User: What chemical problem does this site on the archaeal small ribosomal subunit protein eS24 pose for an antibody Fv?

The target sequence is: MMEVKLVSRSKNPFFNREEVEFVVEHEGEGTPNRVEVRRKLAALLNVSLDQVFIRKIETEYGVGQSKGVARVYSSKDVALQIEPDYLINRNLGDESKGAA

The starting Fv is: VH: QVQLQQPGAELVKPGASVKLSCKASGYTFTSDLMHWVKQRPGRGLEWIGRIEPGSGDTAYNEKFKSKATLQVDKPSSTAYMQLSSLTSEDSAVYYCARQPTGGGLLFDYWGQGTTLTVSS VL: QAVVTQESALTTSPGETVTLTCRSSTGAVTDDNYANWVQEKPDHLFTGLIGGTSNRRPGVPARFSGSLIGDKAALTITGGQTEDEAIYFCALIYGETIVFGGGTKLTVL

Predicted starting complex, target first:
């Protein structure tokens, strides 16, 4: 039921990462699961899950749609050097919750 | 031992173009970004743009997009900035500065600058 | 266009702690601005000190530290020395561009 679509991708000019805008279509469901969104983004972008860091997801009430922004690094090591700590904790914490 | 060598001065006429150089040594030229920065007396610093030497990929401050062109010559480890249609507003000191990998640093080592004078 | 504002001048003494600040016209400075601090000594001698708000370049003395204080980025020199007399510029990233502050002239007497 949940579908993730890429809206745009652009290379960050200063850091080895991409800035990705995306939409989540989730009719009849509440706020999208961040772990599931990260997994779908990783698949769409053909990268590993630990390269994808969601910055935010904002739900548009009444239309079953959310907009989001993610950062996609060339490796996890690059992400850990550049990404703010609170985003690392949010995304890797989500990964821990969603992983078996 | 990282060094960025720039000529000390350039004198050019209005309407002309100039190509400023920055010769890098002491590191792998293609591994790090190179920035260019403008300094006018009493006006502080302005970021012009940066180039990725390995790919030739560039990014510019919108203010300088029609003024500056960044290039590299990989065999000589030299970065270049061409400034076109020169006016007195282009008289300034121009620096190259290296962006190292990691840590959120944009600048670590700088050249000593080229003083460009645009004069009739 | 964003404007980055710094104190024009500050005076300190050897051994004293001084804090330089970097304010953004667009709102609070955050880690997403990746505040950088650059030192200019006489004859156009520039060197990078700090990036990403608080990350010291290897080789920069530990007395230099970077942080966010309130809505500003800050450079703190703990136990300042006479050789720290210089002009200090901050730089902030705004999306795909970089904006420098006007610079702070630090005098050590």
């Amino acid at each position: 039921m949940m579908e993730v679509k890429l809206v745009s991708r652009s290379k960050n000019p200063f850091f080895n990462r991409e800035e990705v805008e995306f939409v989540v279509e989730h009719e009849g469901e509440g706020t999208p699961n961040r772990v599931e969104v990260r997994r779908k983004l990783a698949a769409l972008l053909n990268v590993s899950l630990d390269q994808v860091f969601i910055r935010k997801i904002e739900t548009e009430y009444g239309v079953g749609q959310s907009k989001g922004v993610a950062r996609v690094y060339s490796s996890k090591d690059v992400a850990l050097q550049i990404e703010p700590d609170y985003l690392i904790n949010r995304n890797l914490g989500d990964e821990s919750k969603g992983a078996a | 031992q990282v060094q960025l060598q720039q000529p000390g001065a350039e004198l050019v006429k209005p309407g002309a173009s100039v190509k400023l150089s920055c010769k890098a040594s002491g590191y792998t030229f293609t591994s790090d970004l190179m920035h260019w920065v403008k300094q006018r007396p009493g006006r502080g610093l302005e970021w012009i743009g940066r180039i990725e030497p390995g790919s030739g990929d560039t990014a510019y401050n919108e203010k300088f997009k029609s003024k500056a062109t960044l290039q590299v010559d990989k065999p000589s480890s030299t970065a270049y900035m061409q400034l076109s249609s020169l006016t007195s507003e282009d008289s300034a000191v121009y620096y190259c500065a290296r962006q190292p990998t990691g840590g959120g640093l944009l600048f670590d080592y700088w050249g000593q600058g080229t003083t460009l004078t645009v004069s009739s | 266009q964003a404007v980055v504002t710094q104190e024009s001048a500050l005076t300190t003494s050897p051994g004293e702690t001084v804090t330089l600040t970097c304010r953004s016209s667009t709102g609070a400075v955050t880690d997403d601005n990746y505040a950088n601090w650059v030192q200019e000594k006489p004859d156009h001698l520039f060197t990078g000190l700090i990036g990403g708000t608080s990350n010291r370049r290897p080789g920069v003395p530990a007395r230099f530290s970077g942080s966010l204080i309130g809505d500003k980025a800050a450079l703190t020199i703990t136990g300042g020395q006479t050789e720290d007399e210089a002009i200090y510029f901050c730089a902030l990233i705004y999306g795909e561009t970089i904006v420098f502050g006007g610079g702070t002239k630090l005098t050590v007497l």

Advisor: The site mixes greasy and charged chemistry. A target loop carrying Pro13, Phe14 and Phe15 lies near a helical stretch containing Gln81 and Ile82, with Lys11, Arg17, Arg55, Arg71 and Asp85 around them. A binder has to cover nonpolar side chains without stranding those charges. All structures and outcomes here are computed predictions, and none is a measurement. Numbering runs sequentially along each chain, with binder residues marked VH or VL.

User: What happens with VH threonine 101 to proline and glycine 102 to asparagine?

Advisor: Predicted affinity is essentially unchanged, so the start remains the running best. Both CDR-H3 positions only graze the target near Gln81, before and after, which may explain the tolerance.

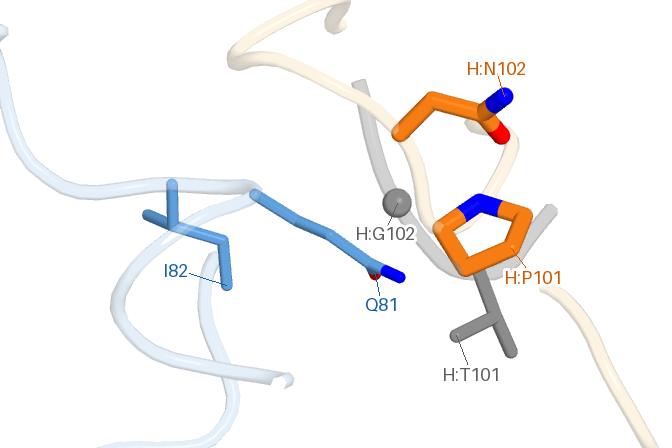
VH threonine 101 to proline and glycine 102 to asparagine near target Gln81 and Ile82, with old side chains gray, new ones orange and target residues blue. Only one of the repeated predictions is pictured each time, with dashes for its possible hydrogen bonds; the discussion ignores those that don't recur across predictions.

User: What about VH glycine 103 to glutamate, with VL tyrosine 34 to serine, glycine 95 to glutamine and isoleucine 98 to leucine?

Advisor: The modelled interaction gets weaker. VL Tyr34, in CDR-L1, rests against target Phe15 and Ile82 and hydrogen-bonds to Arg17, whereas serine keeps only Phe15. VH Glu103 adds a backbone hydrogen bond to target Gln81, and the other swaps change little. The missing ring is the likeliest cost, though it is not isolated.

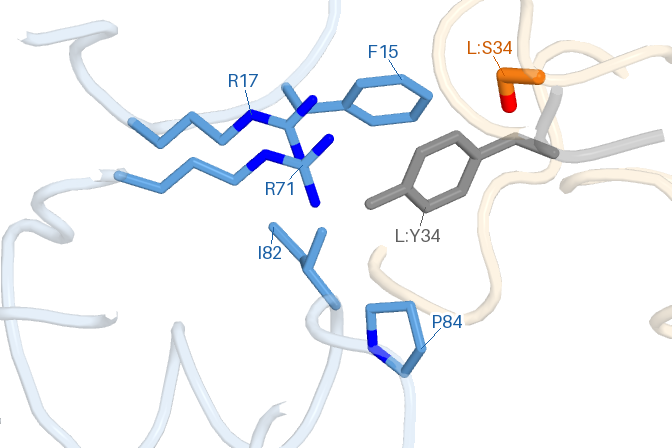
VL tyrosine 34 to serine, with target Phe15, Arg17 and Ile82.

User: Take VH arginine 50 to valine and glycine 104 to proline, plus VL aspartate 31 to threonine and isoleucine 93 to valine.

Advisor: Predicted affinity is far lower, and no reliable complex emerges. In the running best, VH Arg50 in CDR-H2 hydrogen-bonds to the backbone of target Pro13, which a valine side chain cannot do. VL Ile93 lies against target Phe14 and Phe15, so shortening it could leave a gap. Proline may also distort CDR-H3.

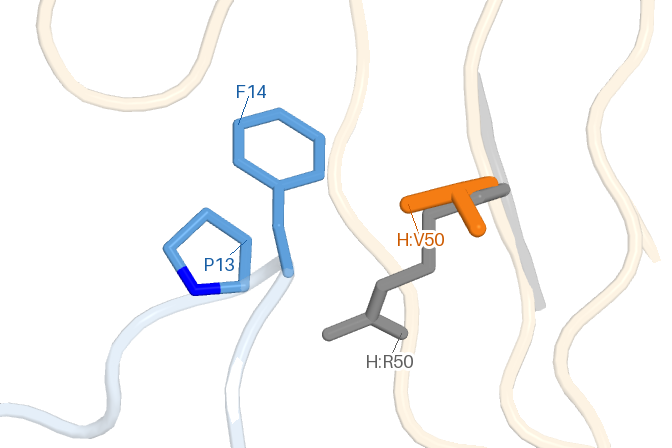
VH arginine 50 to valine, overlaid on the earlier pose, with target Pro13 and Phe14.

User: And VH glutamine 99 to alanine and leucine 106 to tyrosine, with VL tyrosine 34 to isoleucine and glutamate 96 to glutamine?

Advisor: This mutant is expected to hurt binding badly, and its placement is uncertain. Alanine cannot reproduce the hydrogen bond from VH Gln99 to the target Phe14 backbone, nor isoleucine the one from VL Tyr34 to target Arg17. Tyrosine might also crowd Phe14 where VH Leu106 fits.

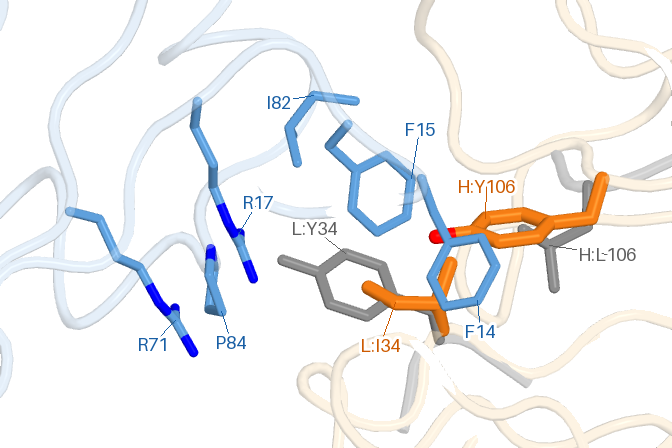
VL tyrosine 34 to isoleucine and VH leucine 106 to tyrosine, overlaid on the earlier pose, with target Phe14, Phe15 and Arg17.

User: How about VH glycine 102 to asparagine, with VL aspartate 32 to glutamate, asparagine 55 to arginine and glutamate 96 to serine?

Advisor: Predicted affinity is higher, making this the running best. VL Asn55 in CDR-L2 has no stable contact, but arginine reaches the target helix, hydrogen-bonding to the Leu80 and Gln81 backbone and forming a salt bridge with Asp85. That long, positive side chain plausibly drives the gain, though all four swaps arrive together. VH Gly103 also gains a backbone bond to target Gln81. Meanwhile, VL Glu32 pairs with target Arg71 but drops target Arg55, and VL Ser96 loosens from target Pro13.

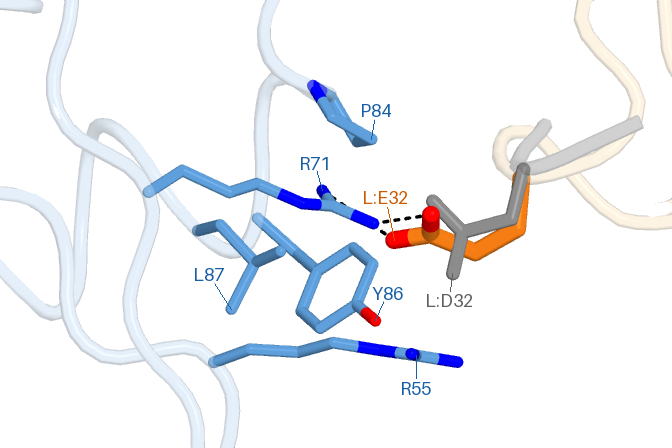
VL aspartate 32 to glutamate, with target Arg55 and Arg71.

User: What do VL aspartate 31 to methionine and tyrosine 34 to glutamate do?

Advisor: They are predicted to diminish binding sharply. VL Met31 still touches target Pro84. VL Glu34 makes a salt bridge with target Arg17 but loses Ile82, and VH contacts with target Pro13, Phe14 and Gln81 fall away. A charge pair seems a poor substitute for a ring covering nonpolar surface.

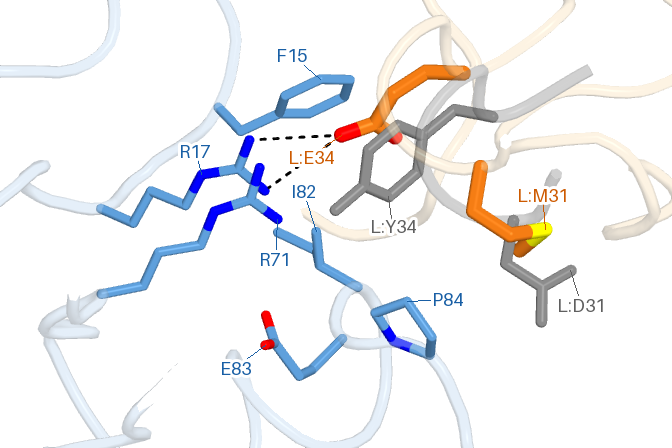
VL tyrosine 34 to glutamate and aspartate 31 to methionine, with target Arg17, Ile82 and Pro84.

User: What about VH glycine 103 to threonine and glycine 104 to alanine?

Advisor: The modelled interaction gets stronger, and this becomes the running best. Both new residues merely brush target Phe15, Gln81 and Ile82, and the backbone bond to Gln81 goes. The gains lie elsewhere: VH Asn102 hydrogen-bonds to target Asn16 and settles against Val78, while VL Tyr34 reaches target Pro84. Replacing flexible glycines may steady CDR-H3 in a useful shape.

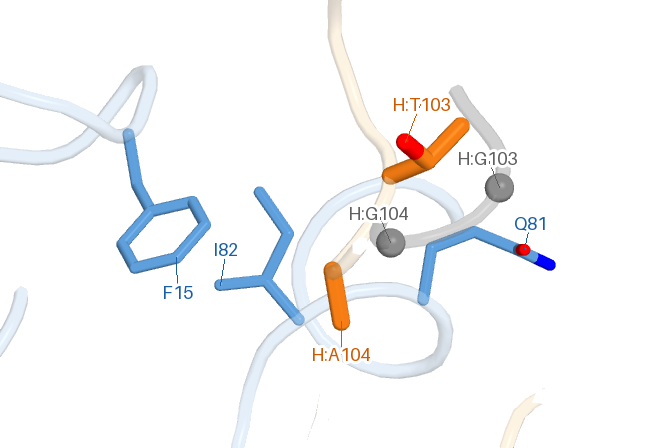
VH glycine 103 to threonine and glycine 104 to alanine, with target Phe15, Gln81 and Ile82.

User: And VH arginine 50 to lysine with asparagine 102 to aspartate?

Advisor: Predicted affinity holds level, and neither swap is kept. Lysine preserves the hydrogen bond to the target Pro13 backbone, and aspartate preserves the contacts with target Asn16 and Val78. VH Asp57 gains a salt bridge to target Lys11, perhaps offsetting some lost packing on Phe14.

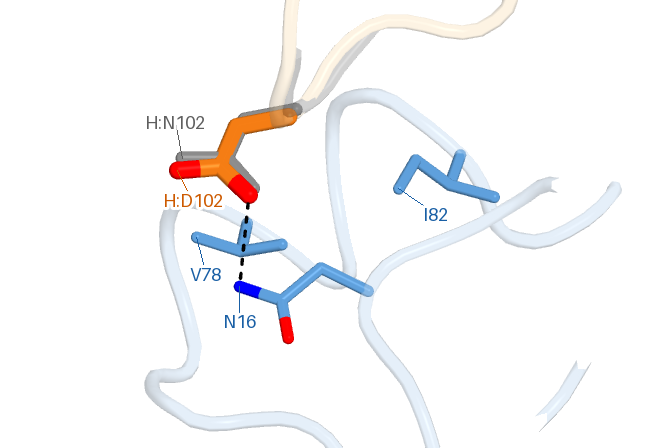
VH asparagine 102 to aspartate, with target Asn16 and Val78.

User: Consider VL tyrosine 34 to lysine and arginine 55 to aspartate.

Advisor: The modelled interaction gets much weaker. VL Lys34 puts positive charge beside target Arg17 and gives up packing against Ile82 and Pro84. VL Asp55 loses the bonds to the target helix backbone and the salt bridge to Asp85. Both charges look mismatched to their surroundings.

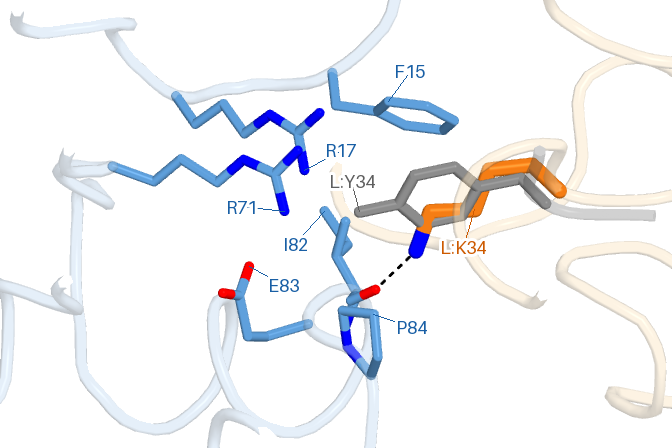
VL tyrosine 34 to lysine, with target Arg17, Ile82 and Pro84.

User: What of VH glutamine 99 to valine, with VL tyrosine 34 to glutamine, arginine 55 to glutamate and glycine 95 to phenylalanine?

Advisor: Predicted affinity is much lower, with no trustworthy pose to inspect. Valine removes the amide that bonds to target Phe14, glutamine lacks the ring that covers Phe15, and glutamate could repel Asp85. Any of these may contribute.

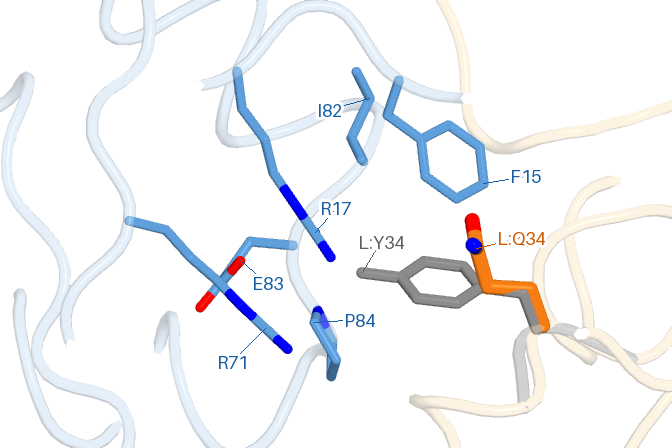
VL tyrosine 34 to glutamine, overlaid on the earlier pose, with target Phe15, Arg17 and Ile82.

User: How does VH arginine 50 to tryptophan fare with VL arginine 55 to serine?

Advisor: The pair is expected to hurt binding greatly. VH Trp50 lies against target Pro13 and Phe14 but loses the backbone hydrogen bond, and VH Leu106 comes off Phe14. VL Ser55 makes no lasting contact, leaving the helix unpartnered there. Extra aromatic surface apparently cannot repay these losses.

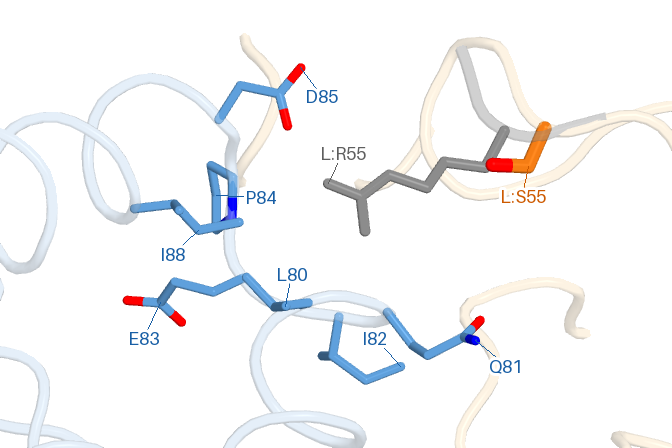
VL arginine 55 to serine, with target Leu80, Gln81, Glu83 and Asp85.

User: What about VH threonine 103 to glutamate and VL glycine 95 to aspartate?

Advisor: Predicted binding barely moves, so the running best stands. Old and new residues alike only skim the target, VH 103 near Phe15, Gln81 and Ile82, and VL 95 near Pro13 and Phe14. The added charges probably stay in water.

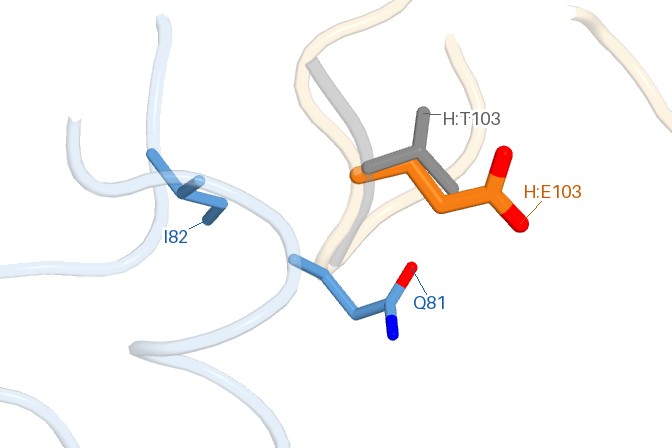
VH threonine 103 to glutamate, with target Gln81 and Ile82.

User: And VL glutamate 32 to isoleucine with serine 96 to threonine?

Advisor: Predicted affinity is lower. In the running best, VL Glu32 forms salt bridges with both target Arg55 and Arg71, while isoleucine only leans on Arg55. VL Thr96 keeps serine's contact with target Pro13, so the lost negative charge is the likelier cause.

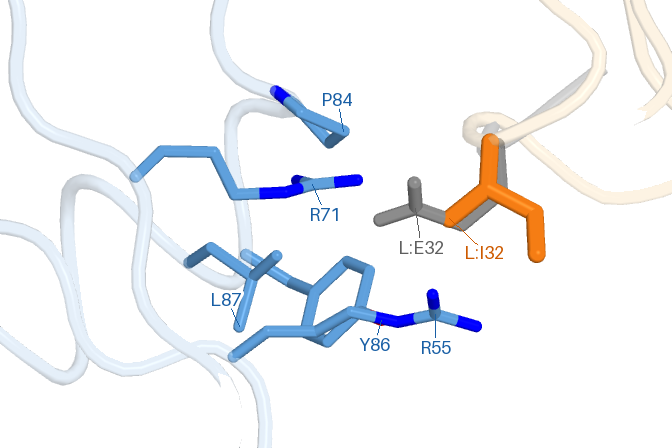
VL glutamate 32 to isoleucine, with target Arg55 and Arg71.

User: What happens with VH leucine 33 to phenylalanine and VL threonine 97 to arginine?

Advisor: The modelled interaction stays about the same, and neither swap carries forward. VH Phe33 in CDR-H1 meets target Phe14 as leucine does, suggesting that either nonpolar side chain serves. VL 97 hardly reaches Phe14 in either form.

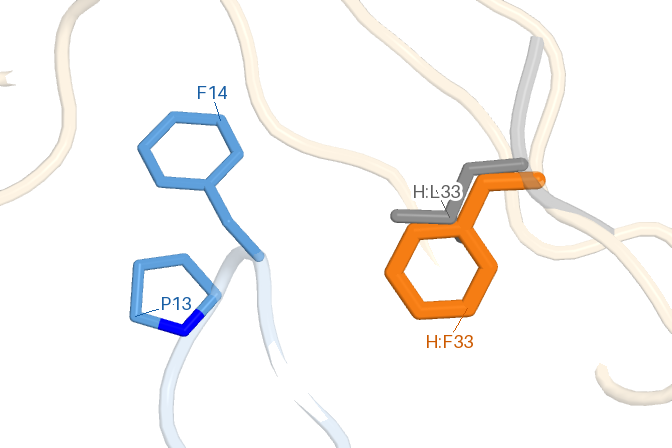
VH leucine 33 to phenylalanine, with target Pro13 and Phe14.

User: Take VL aspartate 31 to asparagine, arginine 55 to proline, glycine 95 to leucine and serine 96 to tyrosine.

Advisor: Predicted affinity is about even, leaving the running best in place. VL Pro55 abandons the target helix, and some packing on Phe14 and Pro84 goes. However, in CDR-L3, Leu95 and Tyr96 both reach target Glu19, and Tyr96 hydrogen-bonds to target Ser10. VH Asp57 also pairs with target Lys11. These gains may compensate, so VL Arg55 does not look indispensable.

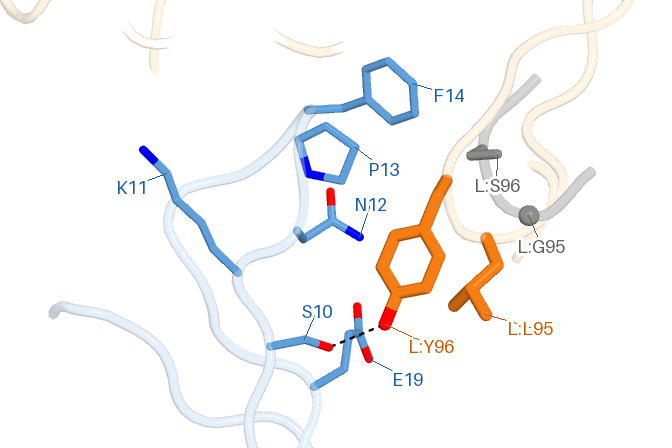
VL serine 96 to tyrosine and glycine 95 to leucine, with target Ser10, Pro13 and Glu19.

User: How about VH threonine 103 to isoleucine and leucine 106 to phenylalanine, with VL aspartate 31 to threonine and tyrosine 34 to tryptophan?

Advisor: This mutant is predicted to diminish binding severely, and it finds no convincing pose. Tryptophan is bulkier than VL Tyr34 and lacks its hydroxyl for bonding to target Arg17, while VH Phe106 may crowd target Phe14. Overfilling is plausible, but the swaps cannot be judged separately.

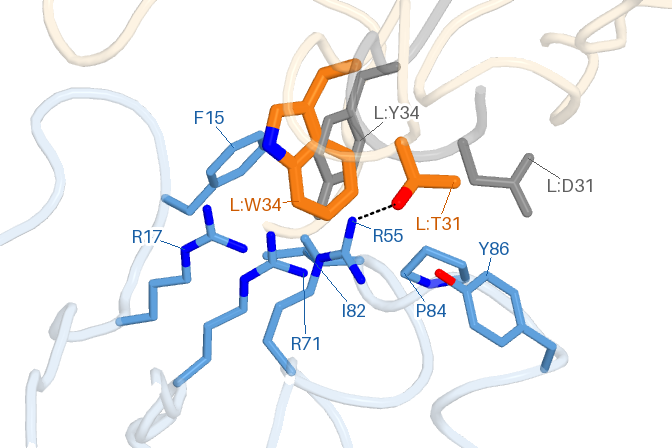
VL tyrosine 34 to tryptophan and aspartate 31 to threonine, overlaid on the earlier pose, with target Phe15, Arg17 and Pro84.

User: And VH glutamine 99 to asparagine with VL aspartate 31 to serine?

Advisor: These swaps are predicted to boost binding, giving a new running best. VH Asn99 keeps the hydrogen bond to the target Phe14 backbone, and VL Ser31 stays against target Pro84. VH Thr101 now packs against target Phe15 and Asn16 and bonds backbone to backbone with Asn16. The shorter amide may draw CDR-H3 closer, though serine could also contribute.

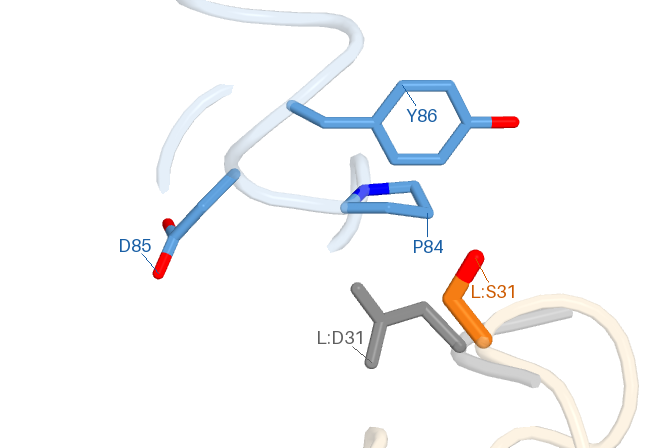
VL aspartate 31 to serine, with target Pro84, Asp85 and Tyr86.

User: Which design is best overall?

Advisor: That last mutant, whose predicted affinity is far higher than the start's, with a confidently modelled interface. It carries VH Asn99, Asn102, Thr103 and Ala104, and VL Ser31, Glu32, Arg55 and Ser96.

Its sequence is: VH: QVQLQQPGAELVKPGASVKLSCKASGYTFTSDLMHWVKQRPGRGLEWIGRIEPGSGDTAYNEKFKSKATLQVDKPSSTAYMQLSSLTSEDSAVYYCARNPTNTALLFDYWGQGTTLTVSS VL: QAVVTQESALTTSPGETVTLTCRSSTGAVTSENYANWVQEKPDHLFTGLIGGTSRRRPGVPARFSGSLIGDKAALTITGGQTEDEAIYFCALIYGSTIVFGGGTKLTVL

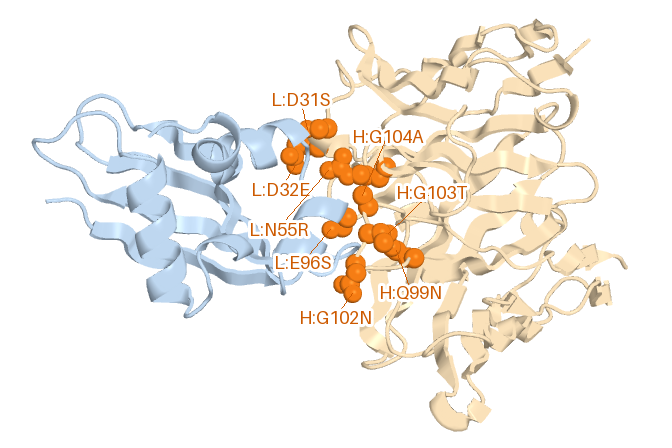
The whole final complex, with the target pale blue, the binder pale orange and side chains differing from the start as orange spheres.

User: So what does this target want from a binder?

Advisor: The predictions favor a snug nonpolar cradle for target Phe14 and Phe15, built from VH Leu33, His35, Trp47 and Leu106 with VL Ile93 and Ile98. Around it, they favor hydrogen-bond donors for the target loop's backbone: arginine or lysine at VH 50, and an amide at VH 99. VH Thr101 and Asn102 engage target Asn16, with threonine and alanine preferred to the glycine pair at VH 103 and 104.

VL 34 appears to want tyrosine, whose ring covers target Phe15, Ile82 and Pro84 while its hydroxyl reaches Arg17. Every mutant replacing it has lower predicted affinity, though each carries other swaps too.

At the rim, the predictions favor complementary charge: VH Glu52 for target Lys11, an acid at VL 32 for target Arg55 and Arg71, and VL Arg55 for target Asp85 and the nearby backbone. They argue against an acid at VL 55, a nonpolar residue at VL 32, aromatic bulk at VH 106, and giving up the backbone hydrogen bonds at VH 50 and 99.